A glutamate set among hydrophobic side chains was the most distinctive residue of the site on the target, a 3-hydroxyacyl-ACP dehydratase from the Terrabacteria group. All structures were computed, and changes in binding were judged from those models without any experiment.

Target sequence: MNFHLVDRIDLIEPRRRVLACKLTSFAEQYWRDDGRGVEMPPALVLEALCQAGNWLVLASTGLSRSAALLSVDRTRFGAPVRPGDVLVLDGVVESFGADTAAISGTVRVDGQEVLAADTILCALIPSEELDDPAALGCRLEALTGGAR

Starting 63-residue minibinder: MEPKFVATKEDGIVKVKAEDEDATDTVISEDGKEAFIKIYNGKDRYLVAVDEDLNKEVYKIKI

Predicted complex (target, then binder):
Amino acid sequence: MNFHLVDRIDLIEPRRRVLACKLTSFAEQYWRDDGRGVEMPPALVLEALCQAGNWLVLASTGLSRSAALLSVDRTRFGAPVRPGDVLVLDGVVESFGADTAAISGTVRVDGQEVLAADTILCALIPSEELDDPAALGCRLEALTGGAR
Amino acid sequence: MEPKFVATKEDGIVKVKAEDEDATDTVISEDGKEAFIKIYNGKDRYLVAVDEDLNKEVYKIKI
């Protein structure tokens, strides 16, 4: 099963910022239950933020460059994410070069921070190496509601 | 095709590394008890998560 972890893009300021969301549902297939409650795996919370950053890079480069993740500096985890939570994914560009970008970001639920990442470092590579170009265009249009 | 990786624990810190595949550096939680990597295999992306007991989860992800 392929996990798409961005459901809507609310704002892209090219080379500067992305605001997006993930709507969680009990029917999704990633919930972790260790007897203390059901939670979204922390790795997937981080991945949602990284996917929002990837869309920021794609939109900032006219879909010509994608972000291949290299490293994430200092990931801090907060409260667990529960089914029905809406993740607010907020990524801010720290640097945007020809071949690399660094993005810091947070994930919030109801205003409470559930994750922070100081530096998401990525390589900017030709987008066709990672994805089908036609699919990227269609997906971005769907995520932004077509009103760009 | 399934990703290949090795998970280990050294001095209480979990580590995970891809075998012969393009991957991120290990992303480690501040307490050293959870580790993640993302593996790129052609157009497939896999997120590998390992906890302090070396329990492993592999997620196929797509933007």
């Amino acid at each position: 099963m392929n996990f798409h972890l961005v459901d809507r893009i609310d704002l892209i300021e090219p080379r500067r910022r992305v605001l997006a969301c993930k709507l969680t549902s009990f029917a999704e297939q990633y919930w972790r239950d260790d007897g203390r409650g059901v939670e979204m795996p922390p790795a997937l919370v981080l991945e949602a933020l990284c996917q929002a950053g990837n869309w920021l890079v794609l939109a900032s480069t006219g879909l010509s460059r994608s972000a291949a993740l290299l490293s994430v500096d200092r990931t801090r985890f907060g409260a667990p994410v529960r089914p029905g939570d809406v993740l607010v994914l907020d990524g801010v560009v720290e640097s945007f070069g020809a071949d690399t970008a660094a993005i810091s970001g947070t994930v919030r639920v109801d205003g409470q921070e559930v994750l922070a990442a100081d530096t998401i470092l990525c390589a900017l590579i030709p987008s066709e190496e990672l994805d089908d170009p036609a699919a990227l265009g269609c997906r971005l249009e769907a995520l932004t509601g077509g009103a760009r | 095709m399934e990703p290949k990786f090795v998970a280990t624990k050294e001095d209480g810190i979990v580590k995970v590394k891809a075998e012969d595949e393009d991957a991120t550096d290990t992303v480690i939680s501040e307490d050293g008890k959870e580790a993640f990597i993302k593996i790129y295999n052609g157009k497939d992306r896999y997120l590998v998560a390992v906890d302090e007991d070396l329990n492993k989860e592999v997620y196929k992800i797509k933007i």

That glutamate, target Glu47, lay in a helix and formed a salt bridge with binder Lys38. Nearby, the binder's backbone paired with target Leu70 and Phe3. Mutations below always refer to the binder, and each variant was compared with the parent, the best design up to that point.

With p.Lys43Arg/p.Leu47Ala/p.Ile63Val, predicted affinity fell. Arg43, in a loop, added hydrogen bonds to the target backbone at Glu128 and Asp131, but Ala47 gave up the strand leucine's packing against target Ala43, Leu44 and Glu47. The shorter C-terminal valine no longer reached target Gln51, Asp131 or Leu136. Lost packing probably outweighed the new bonds.

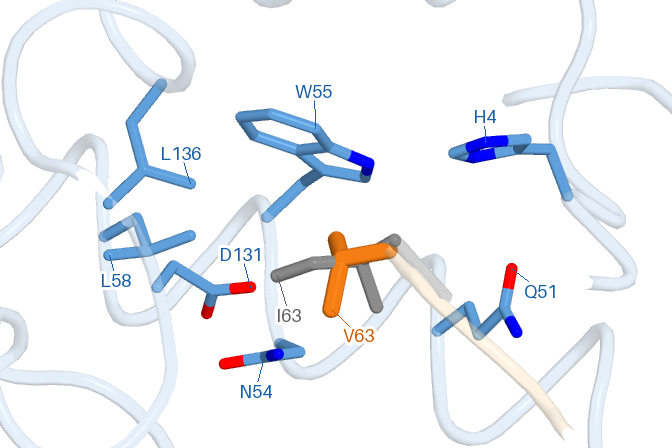
Close-up of p.Ile63Val near target Gln51, Asn54 and Trp55, with the old side chain gray, the new one orange and target residues blue. Throughout, dashed lines are the polar contacts of just the one model drawn; the text counts only contacts that most of the models share.

The modelled interaction grew stronger with p.Thr24Met/p.Ala49Thr, which became the parent. The longer loop residue Met24 kept threonine's contacts with target Leu69 and Leu70 and added Ser71, as might suit a flexible side chain lying along a strand. Position 49 only grazed target Ala43 before and after, making methionine the likelier contributor.

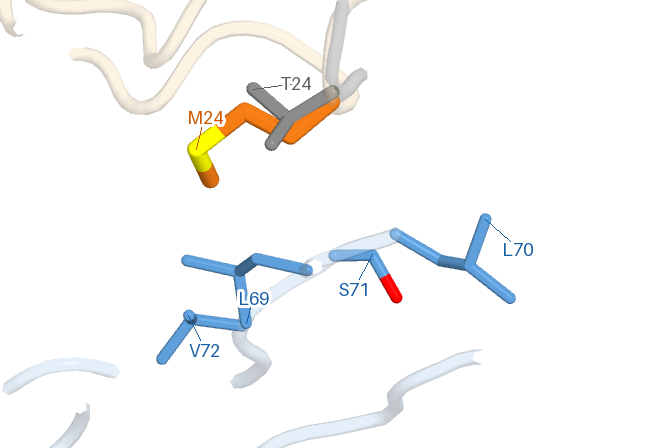
The p.Thr24Met mutation beside target Leu69, Leu70 and Ser71.

For p.Met24Lys/p.Lys38Ala/p.Ile61Met, predicted affinity dropped sharply. Lys24 held no stable contact with the leucines, and Ala38, in the third strand, lost both the salt bridge to target Glu47 and the packing on Leu69. Met61 reached further than isoleucine, to target Phe3 and Leu44, but apparently could not compensate.

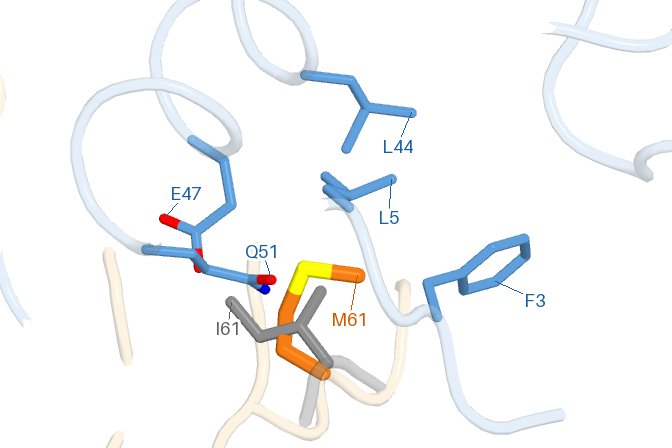
The p.Ile61Met mutation with target Phe3, Leu44 and Glu47.

The single mutation p.Lys62Tyr left predicted affinity about level, and the parent was kept. Like lysine, tyrosine lay against target Asn2 and His4 and paired its backbone with Phe3; it also hydrogen-bonded to Asn2. Main-chain pairing needs no particular side chain, which may explain the tolerance.

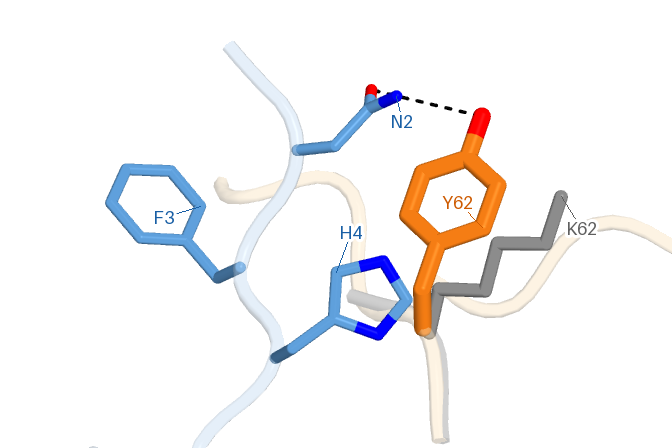
The p.Lys62Tyr mutation near target Asn2, Phe3 and His4.

After p.Ile63Leu, the modelled interaction was essentially unchanged. Leucine, of the same size and similarly hydrophobic, preserved the packing on target Gln51, Asn54 and Trp55. An added backbone hydrogen bond to target His4 brought no evident benefit, and isoleucine stayed.

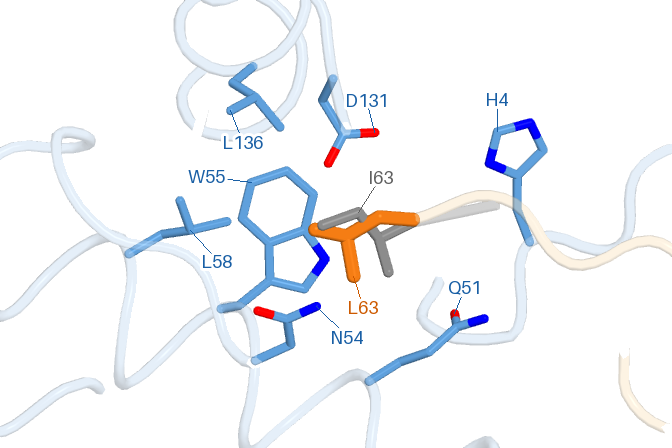
The p.Ile63Leu mutation facing target Gln51, Asn54 and Trp55.

In the fifth strand, p.Tyr59Arg made little difference to predicted affinity and was not retained. Arginine lost tyrosine's contact with target Tyr30 but still rested on Phe3 and Leu44, presumably through the aliphatic part of its side chain.

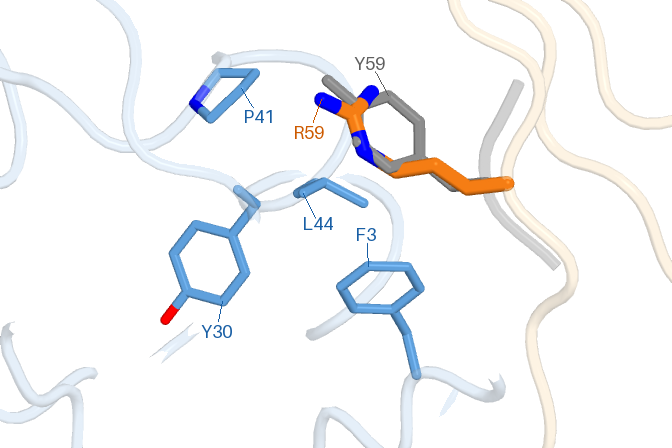
The p.Tyr59Arg mutation among target Phe3, Tyr30 and Leu44.

Combining p.Met24Thr/p.Ile63Leu weakened the modelled interaction. Thr24 still touched target Leu69 and Leu70 but lost Ser71, while Leu63 packed as isoleucine had. Because p.Ile63Leu alone had been neutral in this parent, the comparison pointed to the loss of methionine.

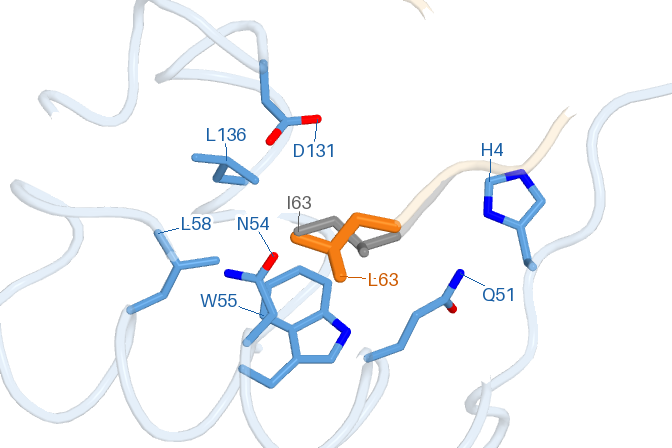
The p.Ile63Leu mutation of the double variant, near target Asn54 and Trp55.

The variant p.Tyr59Trp/p.Ile63Tyr showed a steep fall in predicted affinity. Trp59 exchanged target Tyr30 for Pro41, and Tyr63 kept the helix contacts but lost the backbone hydrogen bond to target Arg139. Binder Lys38 and Tyr40 also lost some packing, suggesting that the bulkier rings unsettled the wider interface.

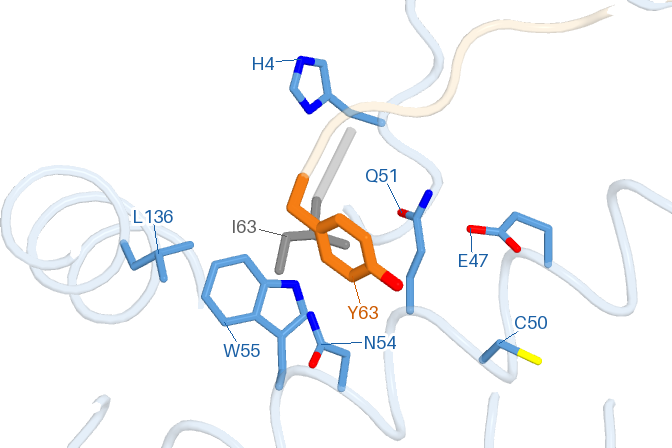
The p.Ile63Tyr mutation with target Gln51, Asn54 and Trp55.

With p.Glu34Pro/p.Phe36Leu/p.Lys43Tyr, the modelled interaction became much weaker. Proline removed a loop salt bridge to target Arg32, and Leu36 retained target Ala43 but fell short of Leu46 and Phe77, which the phenyl ring had covered. Tyr43 shifted from target Glu129 toward Asp131 and Asp132. Binder Asp25 also lost its backbone pairing with target Leu70, so the disruption spread beyond the mutated sites.

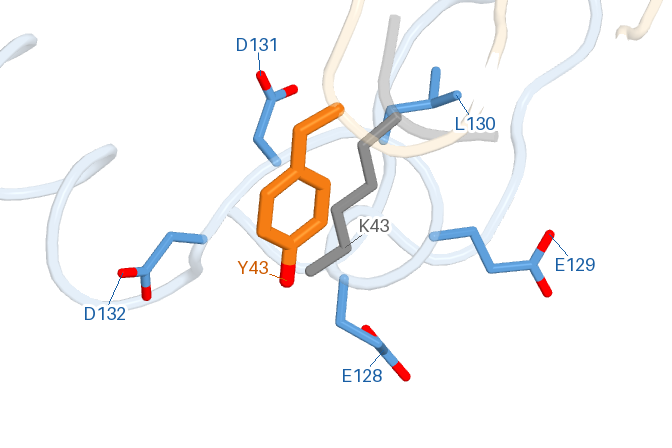
The p.Lys43Tyr mutation along target Glu128 to Asp132.

Predicted affinity rose with p.Ser29Thr, and this variant became the parent. The loop serine had made no persistent contact in the preceding parent, whereas threonine packed against target Phe77. Its extra methyl group plausibly gave the aromatic ring a small nonpolar partner.

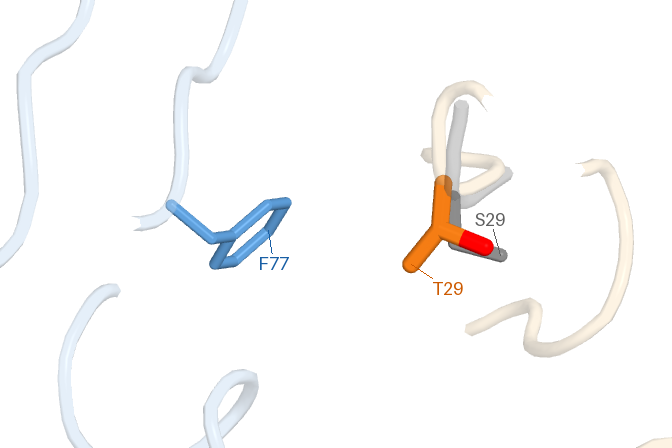
The p.Ser29Thr mutation next to target Phe77.

The triple mutation p.Asn41Gln/p.Tyr59Phe/p.Ile61Val strengthened the modelled interaction and was carried forward. Phe59 kept tyrosine's contacts with target Phe3, Tyr30 and Leu44 and added Pro41, consistent with a largely nonpolar patch that had no need of a hydroxyl. Val61 touched target Glu47 as isoleucine had, and position 41 stayed clear of the target. No single mutation could be credited.

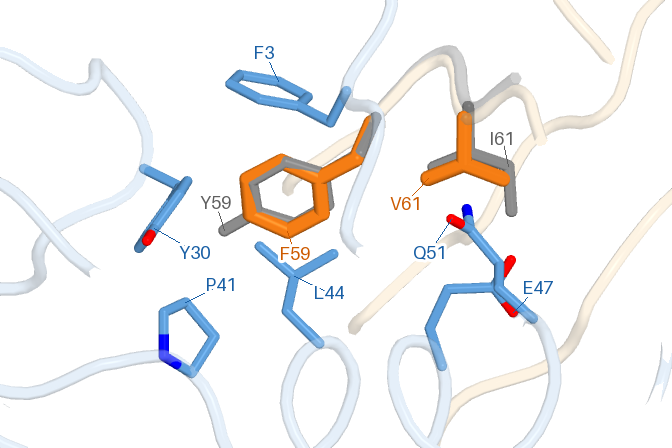
The p.Tyr59Phe/p.Ile61Val mutations with target Phe3, Tyr30, Pro41, Leu44 and Glu47.

For p.Glu30Arg/p.Gly42Trp/p.Lys62Tyr, predicted affinity fell steeply, and the binder could not be placed reliably. Glu30 had skirted target Arg76, and Gly42 had skirted target Glu129 and Leu130. Since Tyr62 had been tolerated earlier, charge repulsion at position 30 or a large ring replacing a loop glycine seemed likelier causes, though no contacts were available to check this.

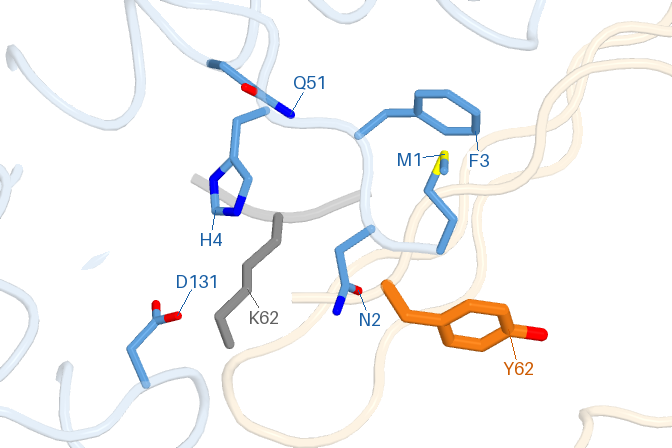
The p.Lys62Tyr mutation near target Asn2, Phe3 and His4, with the variant superposed on the parent's pose.

A weaker modelled interaction followed p.Met24Ile/p.Gly42Ala/p.Arg45Ala. The branched Ile24 only brushed the target leucines that methionine had packed against, and Ala42 stayed as peripheral as glycine. In the fourth strand, Ala45 lost arginine's salt bridge to target Asp131 and its packing on Leu130. Either loss could have contributed.

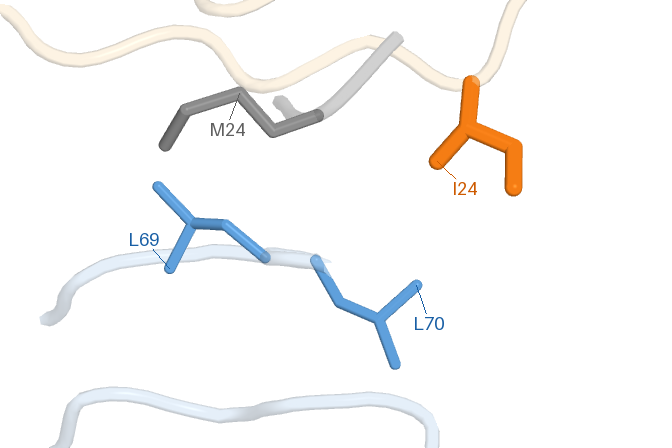
The p.Met24Ile mutation at target Leu69 and Leu70, with the parent superposed on the new pose.

The variant p.Thr49Ser/p.Val61Ala/p.Ile63Leu had about the same predicted affinity as the parent, which was retained. Ser49 gained a hydrogen bond to target Arg32, and Ala61 still touched target Glu47. Leu63 held the helix contacts but lost target Asp131, Leu136 and Arg139, so gains and losses may have cancelled.

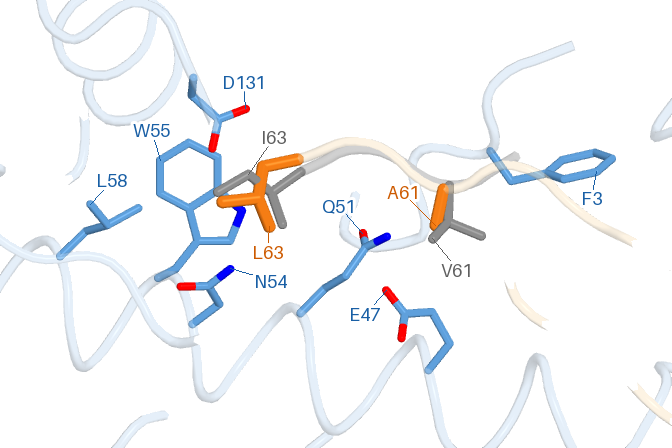
The p.Ile63Leu/p.Val61Ala mutations with target Glu47, Gln51, Asn54 and Trp55.

On its own, p.Ile63Phe lowered predicted affinity. The ring kept isoleucine's packing partners and added target Leu58, but the backbone hydrogen bond to target His4 disappeared, as did that from binder Lys62 to target Gln51. The larger side chain may have displaced the C-terminus.

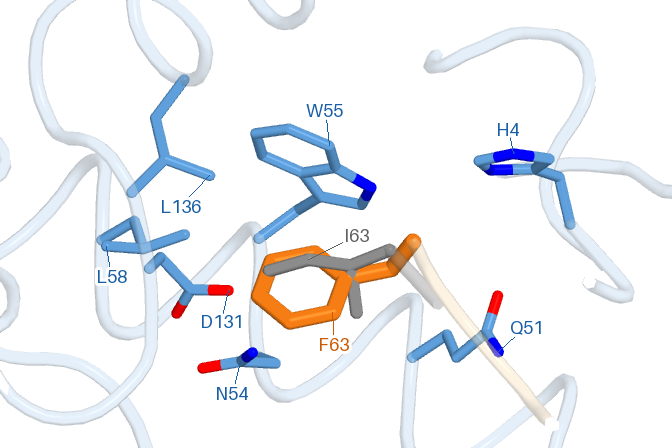
The p.Ile63Phe mutation among target Asn54, Trp55, Leu58 and Leu136.

With p.Glu34Asp/p.Val61Ile, the modelled interaction weakened. Aspartate kept the negative charge but lost the salt bridge to target Arg32, probably for lack of reach. Ile61 contacted target Glu47 as valine had, although neighbouring binder Phe59 and Lys60 each lost some packing, so the two effects could not be separated.

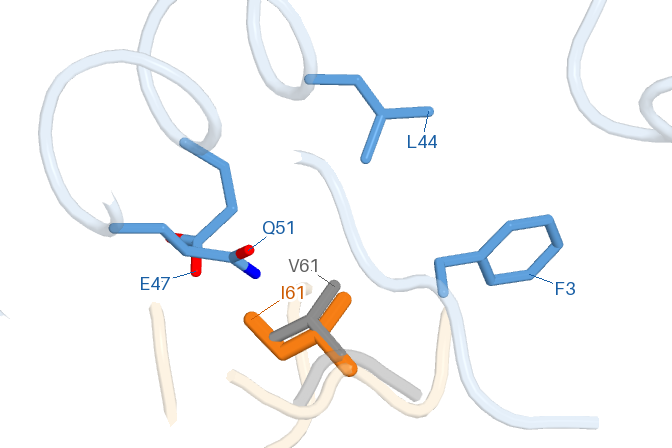
The p.Val61Ile mutation near target Phe3, Leu44 and Glu47.

Predicted affinity declined for p.Met24Phe/p.Phe36Tyr. Phe24 rested on target Leu69 and Leu70 but missed Ser71, and Tyr36 kept target Ala43 and Phe77 but lost Leu46. A rigid ring at the first site and a hydroxyl in the nonpolar second site were both plausible liabilities.

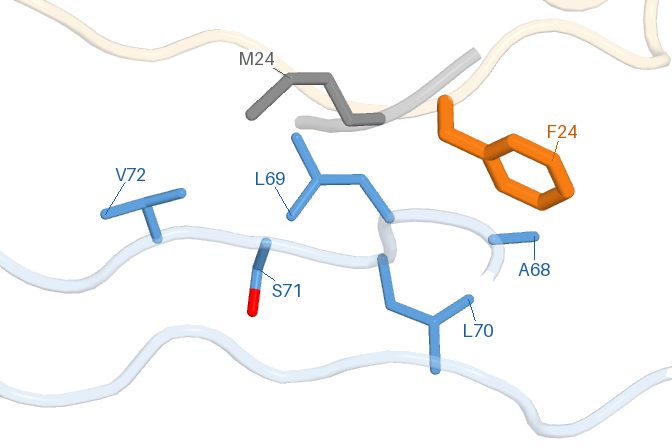
The p.Met24Phe mutation over target Leu69, Leu70 and Ser71.

The pair p.Glu30Ser/p.Glu34Trp made the modelled interaction far weaker. Ser30 lost glutamate's marginal contacts, and Trp34 abandoned the salt bridge with target Arg32 to pack on Phe77. Binder Met24 came away from target Leu69 to Ser71 while binder Thr26 moved onto the leucines, suggesting that the binder had slipped along that strand.

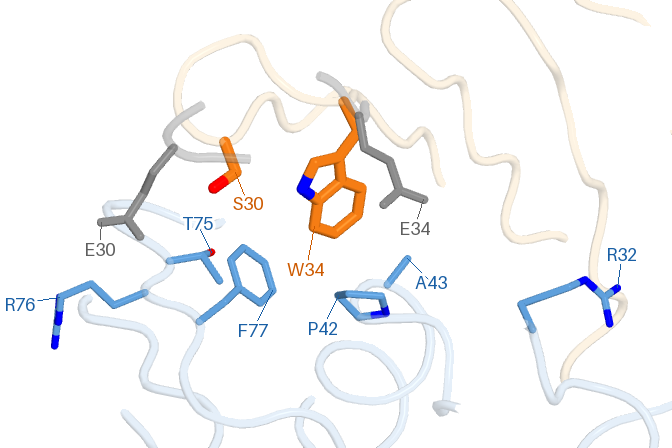
The p.Glu34Trp/p.Glu30Ser mutations with target Arg32, Arg76 and Phe77.

For p.Phe59Thr/p.Ile63Phe, predicted affinity fell. The small Thr59 touched only target Phe3, leaving Tyr30, Pro41 and Leu44, while Phe63 again gained target Leu58 and lost the bond to His4. Because p.Ile63Phe was already unfavorable alone, the cost of threonine remained uncertain.

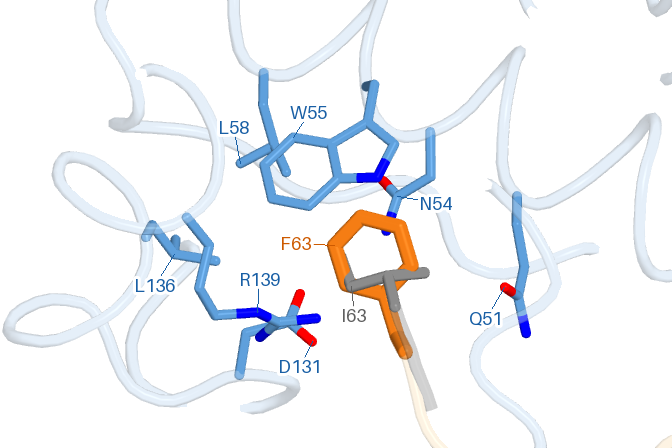
The p.Ile63Phe mutation of the double variant, near target Trp55, Leu58 and Arg139.

The best design overall carried p.Thr24Met/p.Ser29Thr/p.Asn41Gln/p.Ala49Thr/p.Tyr59Phe/p.Ile61Val. Its interface was confidently modelled, and its predicted affinity was far above that of the starting design.

Final sequence: MEPKFVATKEDGIVKVKAEDEDAMDTVITEDGKEAFIKIYQGKDRYLVTVDEDLNKEVFKVKI

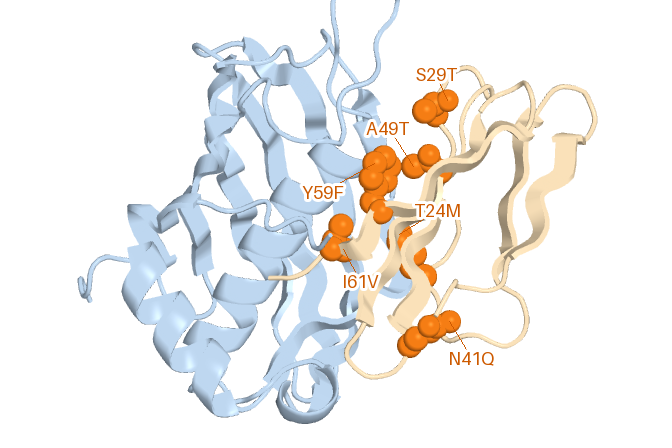
The final complex, with the target pale blue, the binder pale orange and side chains that differ from the start as orange spheres.

The predictions favored close-fitting, mostly nonpolar side chains on this target: methionine at binder position 24 along target Leu69 to Ser71, threonine at 29 and phenylalanine at 36 against Phe77, and leucine at 47 on Ala43 and Leu44. Position 59 suited phenylalanine over target Phe3 and Leu44, though arginine was tolerated, and position 63 suited isoleucine or leucine beside target Trp55. Positions 61 and 62 were more permissive.

The favored designs also kept backbone pairing with target Phe3 and Leu70, and salt bridges from binder Lys38, Arg45 and Glu34 to target Glu47, Asp131 and Arg32, respectively. Variants that broke these bridges had lower predicted affinity, although each carried other mutations. The models argued against aromatic residues at position 63 and, less directly, against replacing Met24, shrinking Phe36 or Leu47, or putting tryptophan at loop positions 34 and 42.